Mutating a nanobody against a Paenibacillaceae transcriptional regulator

The surface covered by the nanobody on this Paenibacillaceae transcriptional regulator comprised the N-terminal strand, a neighbouring strand, and a helical face with its flanking loops. All structures and binding outcomes described here were computed predictions, not measurements.

Target sequence: MTVILKPGVLDNLRNDMKMNDQEFSEFIGVSRSQLWRAKLPAVDKRFSLGKDFIAKVLAAFPNRTFEDIFFLDKVSHVCDKEISA

Starting nanobody: QVQLVETGGGLVQPGGSLRLSCAASGFTISDSLIGWARQVPGKGLEWVSYIFLGGYIYYQDSVKGRFTISRDNAKSTVYLQMNSLKPEDTAVYYCATLYDDEYYGGARVSWGQGTQVTVSS

Predicted complex (target, then binder):
């Protein structure tokens, strides 16, 4: 089961703060490259979204939960992992 | 290698208490989201509680005030104290954490084997 960003949530947070991508990446404490890679589809070879990125995002938004920002496969309620059909 | 081992499940009467333990190894538990999910019979898995960066804690509404999550970083152990148990708390309880896959650029979820909690008169 893989962690990905919920579509549009980080962009909405950035827009609410009236920041560009450079300012937003600095606010979170990640590089612009890391921010961009985390938004790629999980199948893209350049995709990168590790637990340090997750920790920094959640630390920057302490009123938000993991489930407010991130998505797990079958995330509605944690499921045994399985891959296949 | 991330490993999670749950203990402390059992049969208890309504209103009773249980304390679940999750022994973790292969990572530093304070650096990750770690917590408890449950598989209720006939339903999907649901998050019950977790501890995140800086000691932030989540509880689902149905367990607030009855369940308390805690951790002992020195023992690499996470606990779930379950009080005032109800029949609807009957489930298999799993410990879960995030880890970075060595070859994959994203975080994944690791699970324990689960421990059965049954609340029945």
């Amino acid at each position: 089961m893989t962690v990905i960003l919920k579509p549009g949530v980080l962009d909405n947070l950035r827009n609410d703060m009236k920041m560009n991508d450079q300012e937003f990446s600095e606010f979170i404490g990640v590089s612009r490259s890391q921010l961009w890679r985390a938004k790629l589809p999980a199948v893209d070879k350049r995709f990168s979204l590790g637990k340090d990125f997750i920790a920094k995002v959640l630390a920057a938004f302490p009123n938000r939960t993991f489930e407010d920002i991130f998505f797990l496969d079958k995330v509605s309620h944690v499921c045994d992992k399985e891959i296949s059909a | 290698q991330v490993q999670l081992v749950e203990t402390g499940g059992g049969l208890v009467q309504p209103g009773g208490s249980l304390r679940l333990s999750c022994a973790a190894s292969g990572f530093t538990i304070s650096d990750s989201l770690i917590g408890w999910a449950r598989q209720v019979p006939g339903k999907g898995l649901e998050w019950v509680s977790y501890i995140f960066l800086g000691g932030y804690i989540y509880y689902q509404d149905s367990v607030k005030g009855r369940f308390t999550i805690s951790r002992d970083n020195a023992k690499s152990t996470v606990y779930l104290q379950m009080n005032s148990l109800k029949p609807e708390d009957t489930a298999v309880y799993y410990c879960a954490t995030l880890y970075d896959d060595e070859y994959y650029g994203g975080a994944r979820v690791s699970w324990g084997q689960g421990t059965q909690v049954t609340v029945s008169s």

Residues are numbered sequentially along each chain, not by an antibody scheme.

1. Y56Q with G106V gave a far better predicted binder than the starting nanobody, which could not be placed reliably. In CDR2, Q56 hydrogen-bonded to the backbone of target P62. In CDR3, V106 lay against target T2 and F47, offering nonpolar surface that glycine lacks. Either could have helped, and both were carried forward in the current lead.

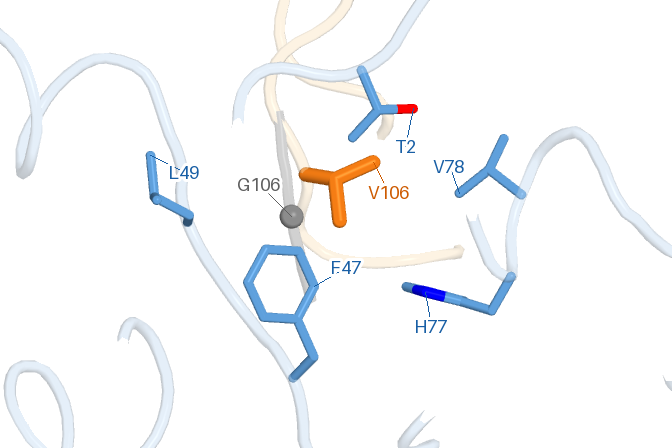
G106V near target T2, F47 and L49, with the old residue gray, the new one orange and target residues blue. Dashes in these pictures mark polar contacts in a single prediction; some don't hold up in repeat predictions, and the text doesn't count them.

2. Y104I with A107W scored far below the current lead. Binder Y104 had rested on target H77 and V78, while A107 made backbone hydrogen bonds with target V3 and L49. No reliable pose remained, possibly because an indole could not easily fit where the chains ran so close.

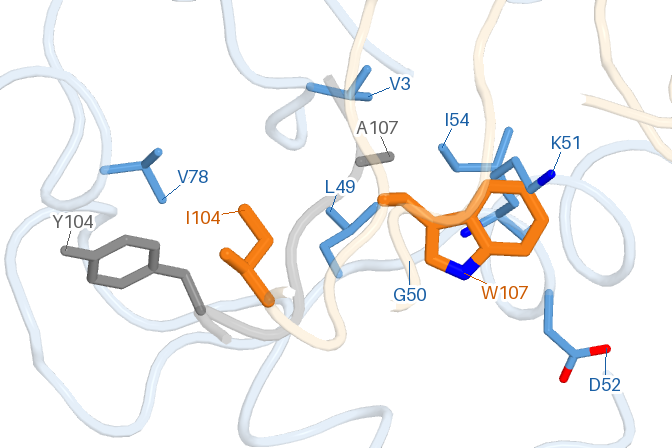
A107W and Y104I, superposed on the earlier pose, with target V3, L49, G50 and V78.

3. With S32N and F52L, the modelled interaction became much stronger. Binder S32 had only grazed target K51, whereas the longer N32 hydrogen-bonded to it. L52 kept the phenylalanine's contacts with target A55 and L58 and exchanged I54 for A59. Binder W47 shifted from target L72 to F66 and E67, and binder Y50 reached target L58, suggesting better seating on the helices. Both mutations were kept.

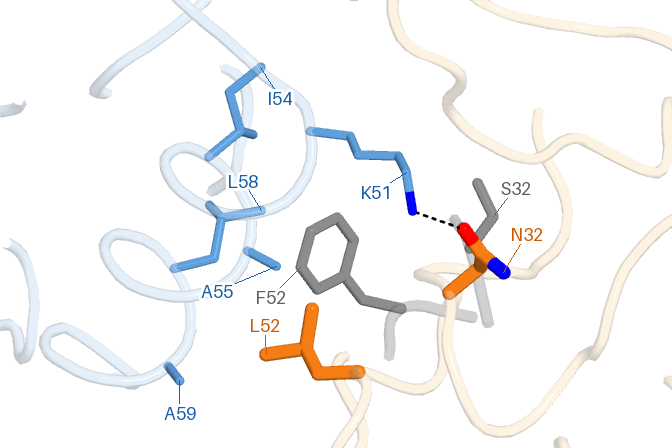
F52L and S32N beside target K51, A55, L58 and A59.

4. Y58V and G105P made a poorer predicted binder. The shorter V58 nearly lost the tyrosine's contact with target T65. P105 retained the backbone bond to target L49 and added one to S48, but binder L98 and A107 left target K51, and V106 left target T2.

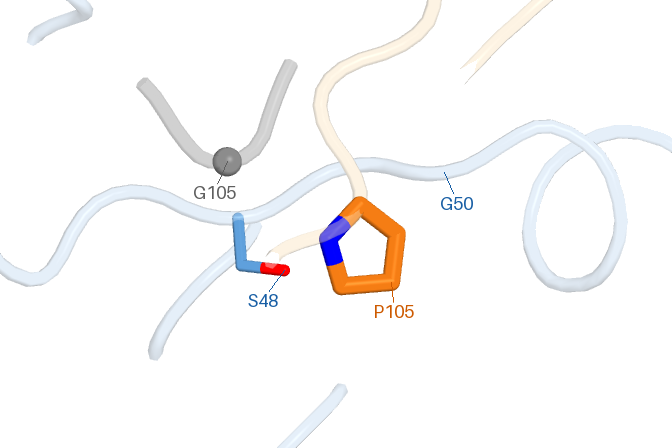
G105P with target S48 and G50, the old binder superposed on the new pose.

5. L52W with Y104F was predicted to destabilize the complex greatly. W52 touched target I54 instead of A59, as phenylalanine had, and the gains of binder W47 and Y50 in trial 3 were reversed. A large ring here probably altered the seating on the helix. Closer contact between F104 and target I83 did not compensate.

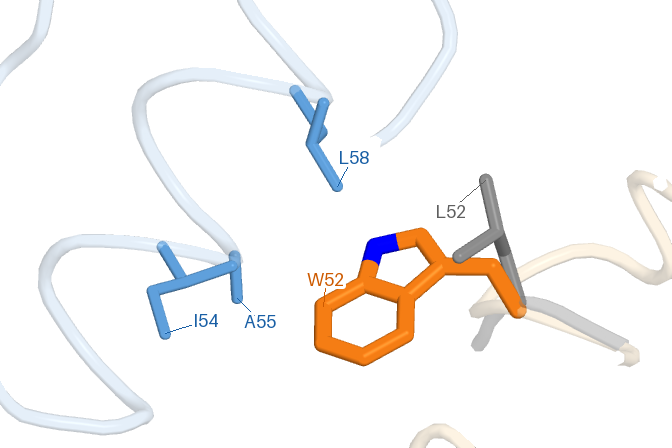
L52W with target I54, A55 and L58, the old binder superposed on the new pose.

6. L53W and D101L made the modelled interaction much weaker. Both added packing, W53 against target A55 and L101 against target V78, where the old residues had made little contact. However, binder L52 lost target A59, and binder L98 and A107 lost target K51, so the added bulk may have displaced existing contacts.

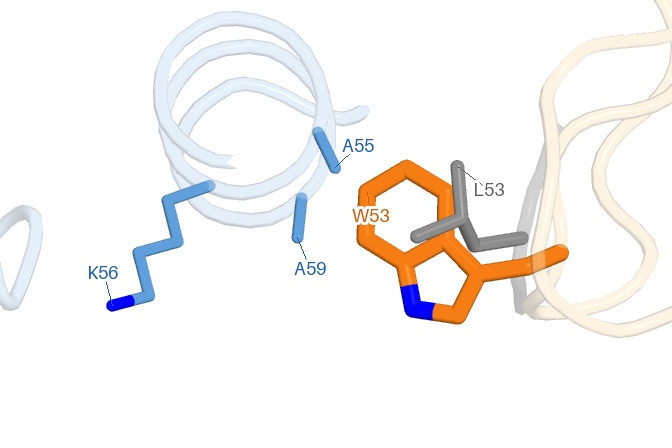
L53W with target A55, K56 and A59, the old binder superposed on the new pose.

7. Y104L with V109L was a far poorer predicted binder. Position 104 stayed marginal, while L109 kept its backbone bond to target M1 and packed against M1 as well as L72. Binder L98 and A107 again left target K51, perhaps because the longer side chain shifted CDR3.

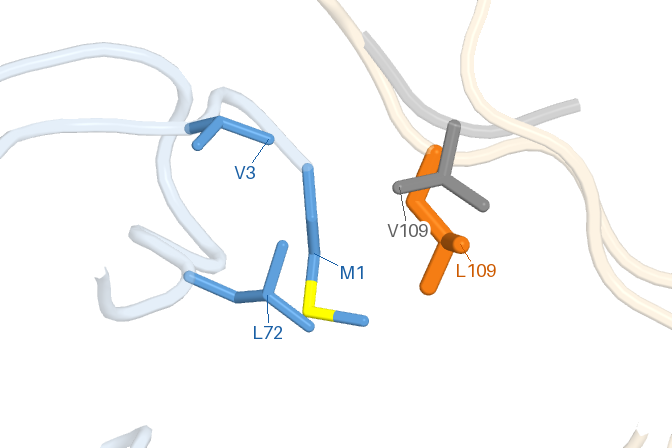
V109L beside target M1, V3 and L72.

8. Y50G and L52S scored far below the current lead. Glycine gave up the tyrosine's packing against target L58 and F66, and serine merely brushed L58 where leucine had covered target A55, L58 and A59. Uncovering this hydrophobic patch was the likely cost.

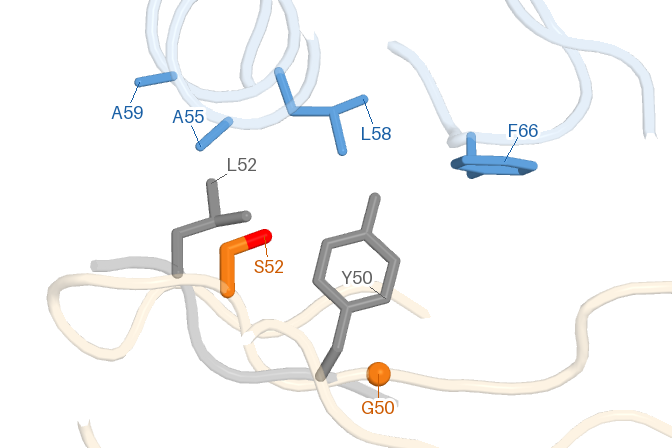
L52S and Y50G facing target A55, L58, A59 and F66.

9. L98N with G105A yielded a far poorer predicted binder, with no dependable placement. Binder L98 had leaned on target K51 and I54, and G105 had bonded to the backbone of target L49. A polar amide may have suited I54 badly, or losing glycine may have strained the loop.

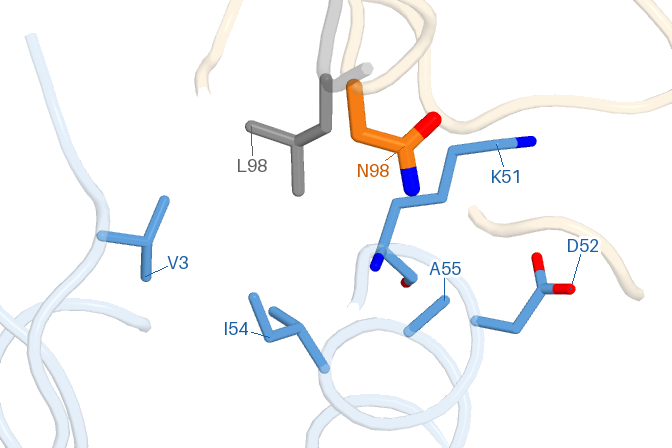
L98N, superposed on the earlier pose, with target K51, I54 and A55.

10. After L52I and G105V, the modelled interaction was weaker. The β-branched I52 held target L58 and A59 but lost A55, and binder Y50 left target L58. Like proline, V105 bonded to target S48 and L49 while binder L98 and A107 left target K51, hinting that glycine let the loop sit better.

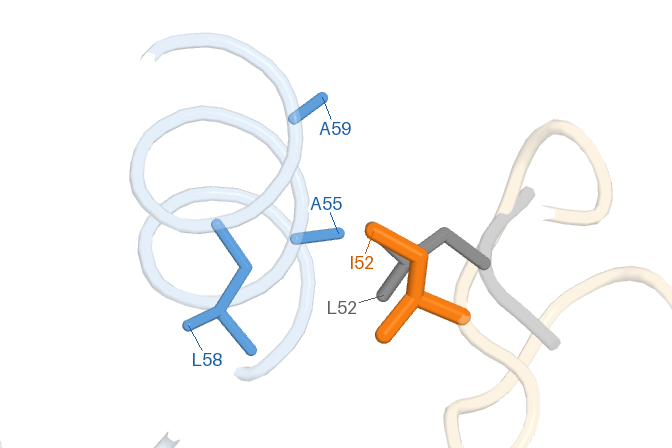
L52I against target A55, L58 and A59.

11. L52Q with R108K was predicted to destabilize the complex severely. Q52 hydrogen-bonded to the backbone of target F66 but abandoned A55 and A59. Binder R108 had formed a hydrogen bond to target T2 and a salt bridge with D80. Lysine, with the same charge but no guanidinium group, kept neither. Binder G105 also lost its bond to target L49.

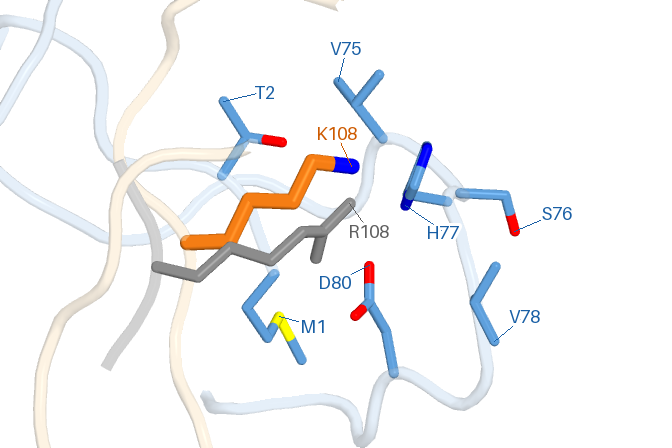
R108K near target M1, T2 and D80.

12. Q56Y and V106I scored far below the current lead. Position 56 moved from target A59 to P62, and I106 retained target F47 but lost T2. The flanking G105 and A107 lost their respective contacts with target L49 and K51, so even one extra carbon may have disturbed the loop, although the restored tyrosine could also have contributed.

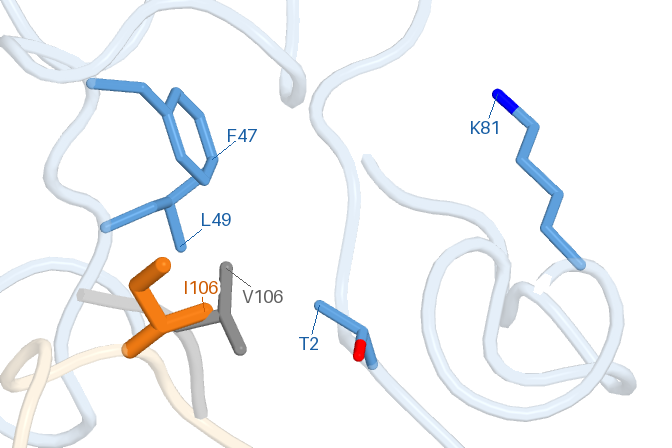
V106I beside target T2, F47 and L49.

13. L53P with Y58W gave a better predicted binder. P53 settled against target A55, which leucine had only skimmed, and W58 kept the tyrosine's contact with target T65. Proline may have stiffened CDR2, and the indole offered a broader face. Binder L98 left target K51 here too, so that loss alone was unlikely to explain the earlier setbacks. Both mutations joined the current lead.

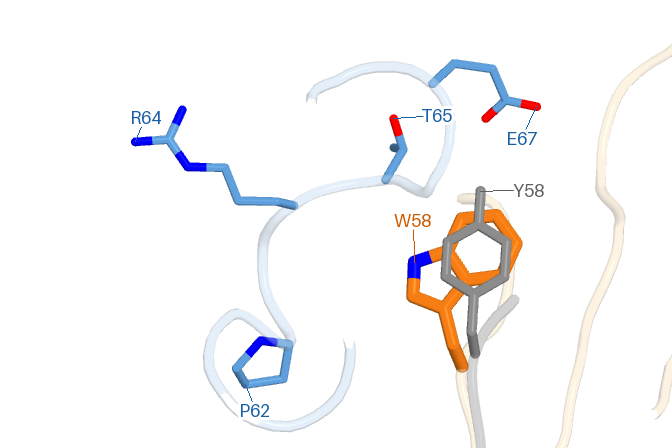
Y58W near target P62, R64, T65 and E67.

14. L52F and A107L produced a far poorer predicted binder that could not be positioned with confidence. Binder L52 had fitted against target A55, L58 and A59, and A107 had nestled among target V3, G50 and K51. Crowding at either site was plausible, as in trials 2 and 5.

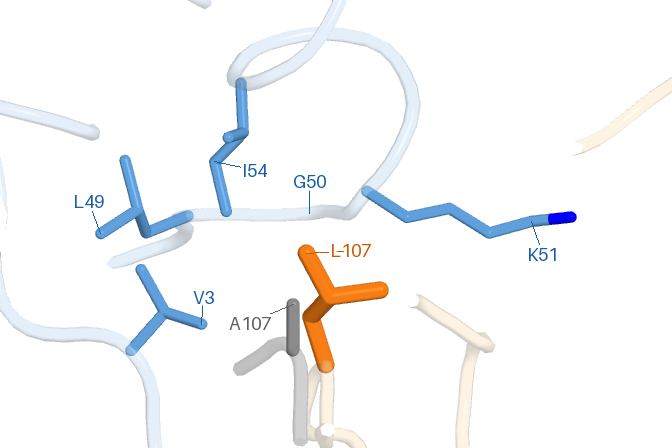
A107L, superposed on the earlier pose, with target V3, L49, G50 and K51.

15. N32H with Y104N scored about level with the current lead, which was retained. H32 packed against target K51 instead of hydrogen-bonding to it, while the backbone of binder D31 gained a bond to that lysine. N104 gave up only a glancing contact with target I83. Binder G105 lost its bond to target L49 without evident net cost.

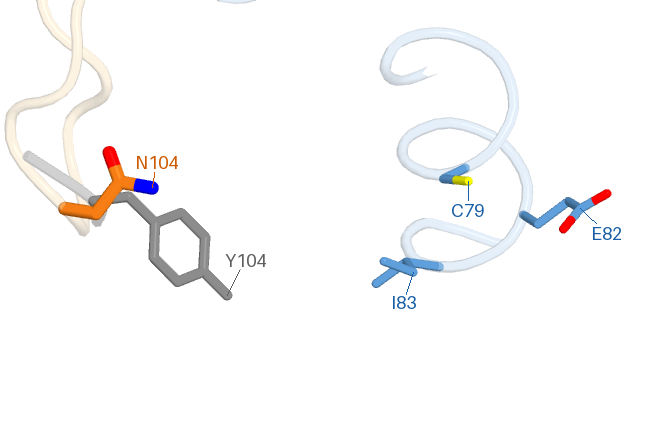
Y104N near target C79, E82 and I83.

16. With V106H and A107W, the modelled interaction became much weaker. H106 kept target T2 and F47 and added A42. W107 still hydrogen-bonded to target V3 and L49, but lost the packing against V3 and the backbone-to-backbone pairing with L49. Binder D100 also lost its bond to target K51, suggesting that the loop had shifted to accommodate the rings.

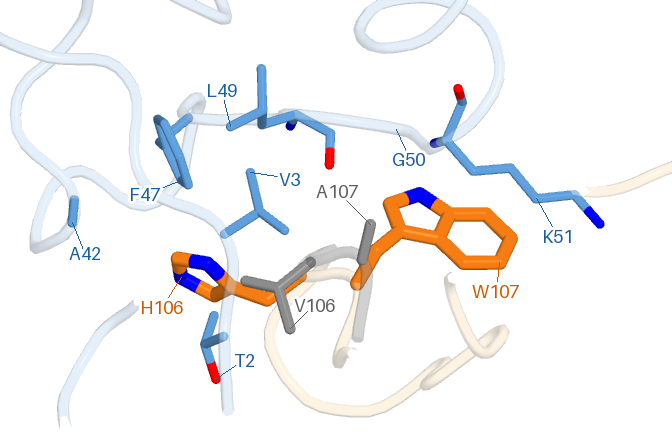
A107W and V106H among target T2, V3, F47, L49 and K51.

The best design came from trial 13 and carried S32N, F52L, L53P, Y56Q, Y58W and G106V. It scored far above the start, with a confidently predicted interface.

Final nanobody: QVQLVETGGGLVQPGGSLRLSCAASGFTISDNLIGWARQVPGKGLEWVSYILPGGQIWYQDSVKGRFTISRDNAKSTVYLQMNSLKPEDTAVYYCATLYDDEYYGVARVSWGQGTQVTVSS

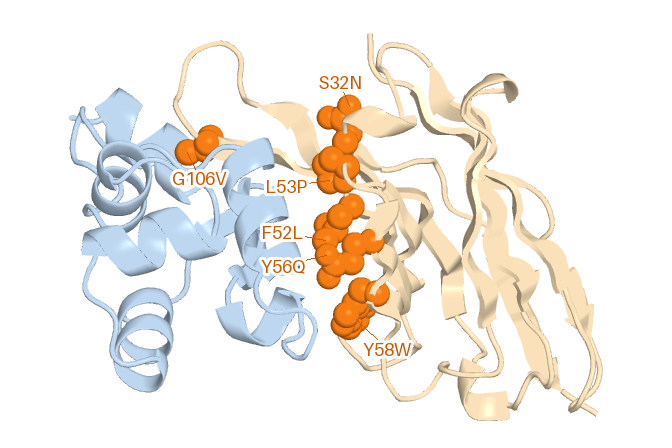
The final complex, with the target pale blue, the binder pale orange and side chains that differ from the start as orange spheres.

The predictions favored a binder that engaged two regions. Along the target's N-terminus and F47–G50 loop, CDR3 made backbone hydrogen bonds through G105, A107 and V109. It did best with small residues at 105 and 107, valines at 106 and 109, and arginine at 108 reaching target T2. Framework W111 covered target M1 and L72 nearby.

On the helical face, the preference was for fitted hydrophobic groups: binder Y50, L52 and P53 over target A55, L58 and A59, L98 against target I54, and W58 and W47 against target T65 and F66. Polar binder residues added hydrogen bonds, N32 and D100 to target K51 and Q56 to target A59, while 104 appeared peripheral.

Designs with bulk at 107, replacements for G105, or aromatic or polar residues at 52 were disfavored, as were new contacts bought by disturbing established ones. Because the mutations came in pairs, these preferences at single positions remained inferences.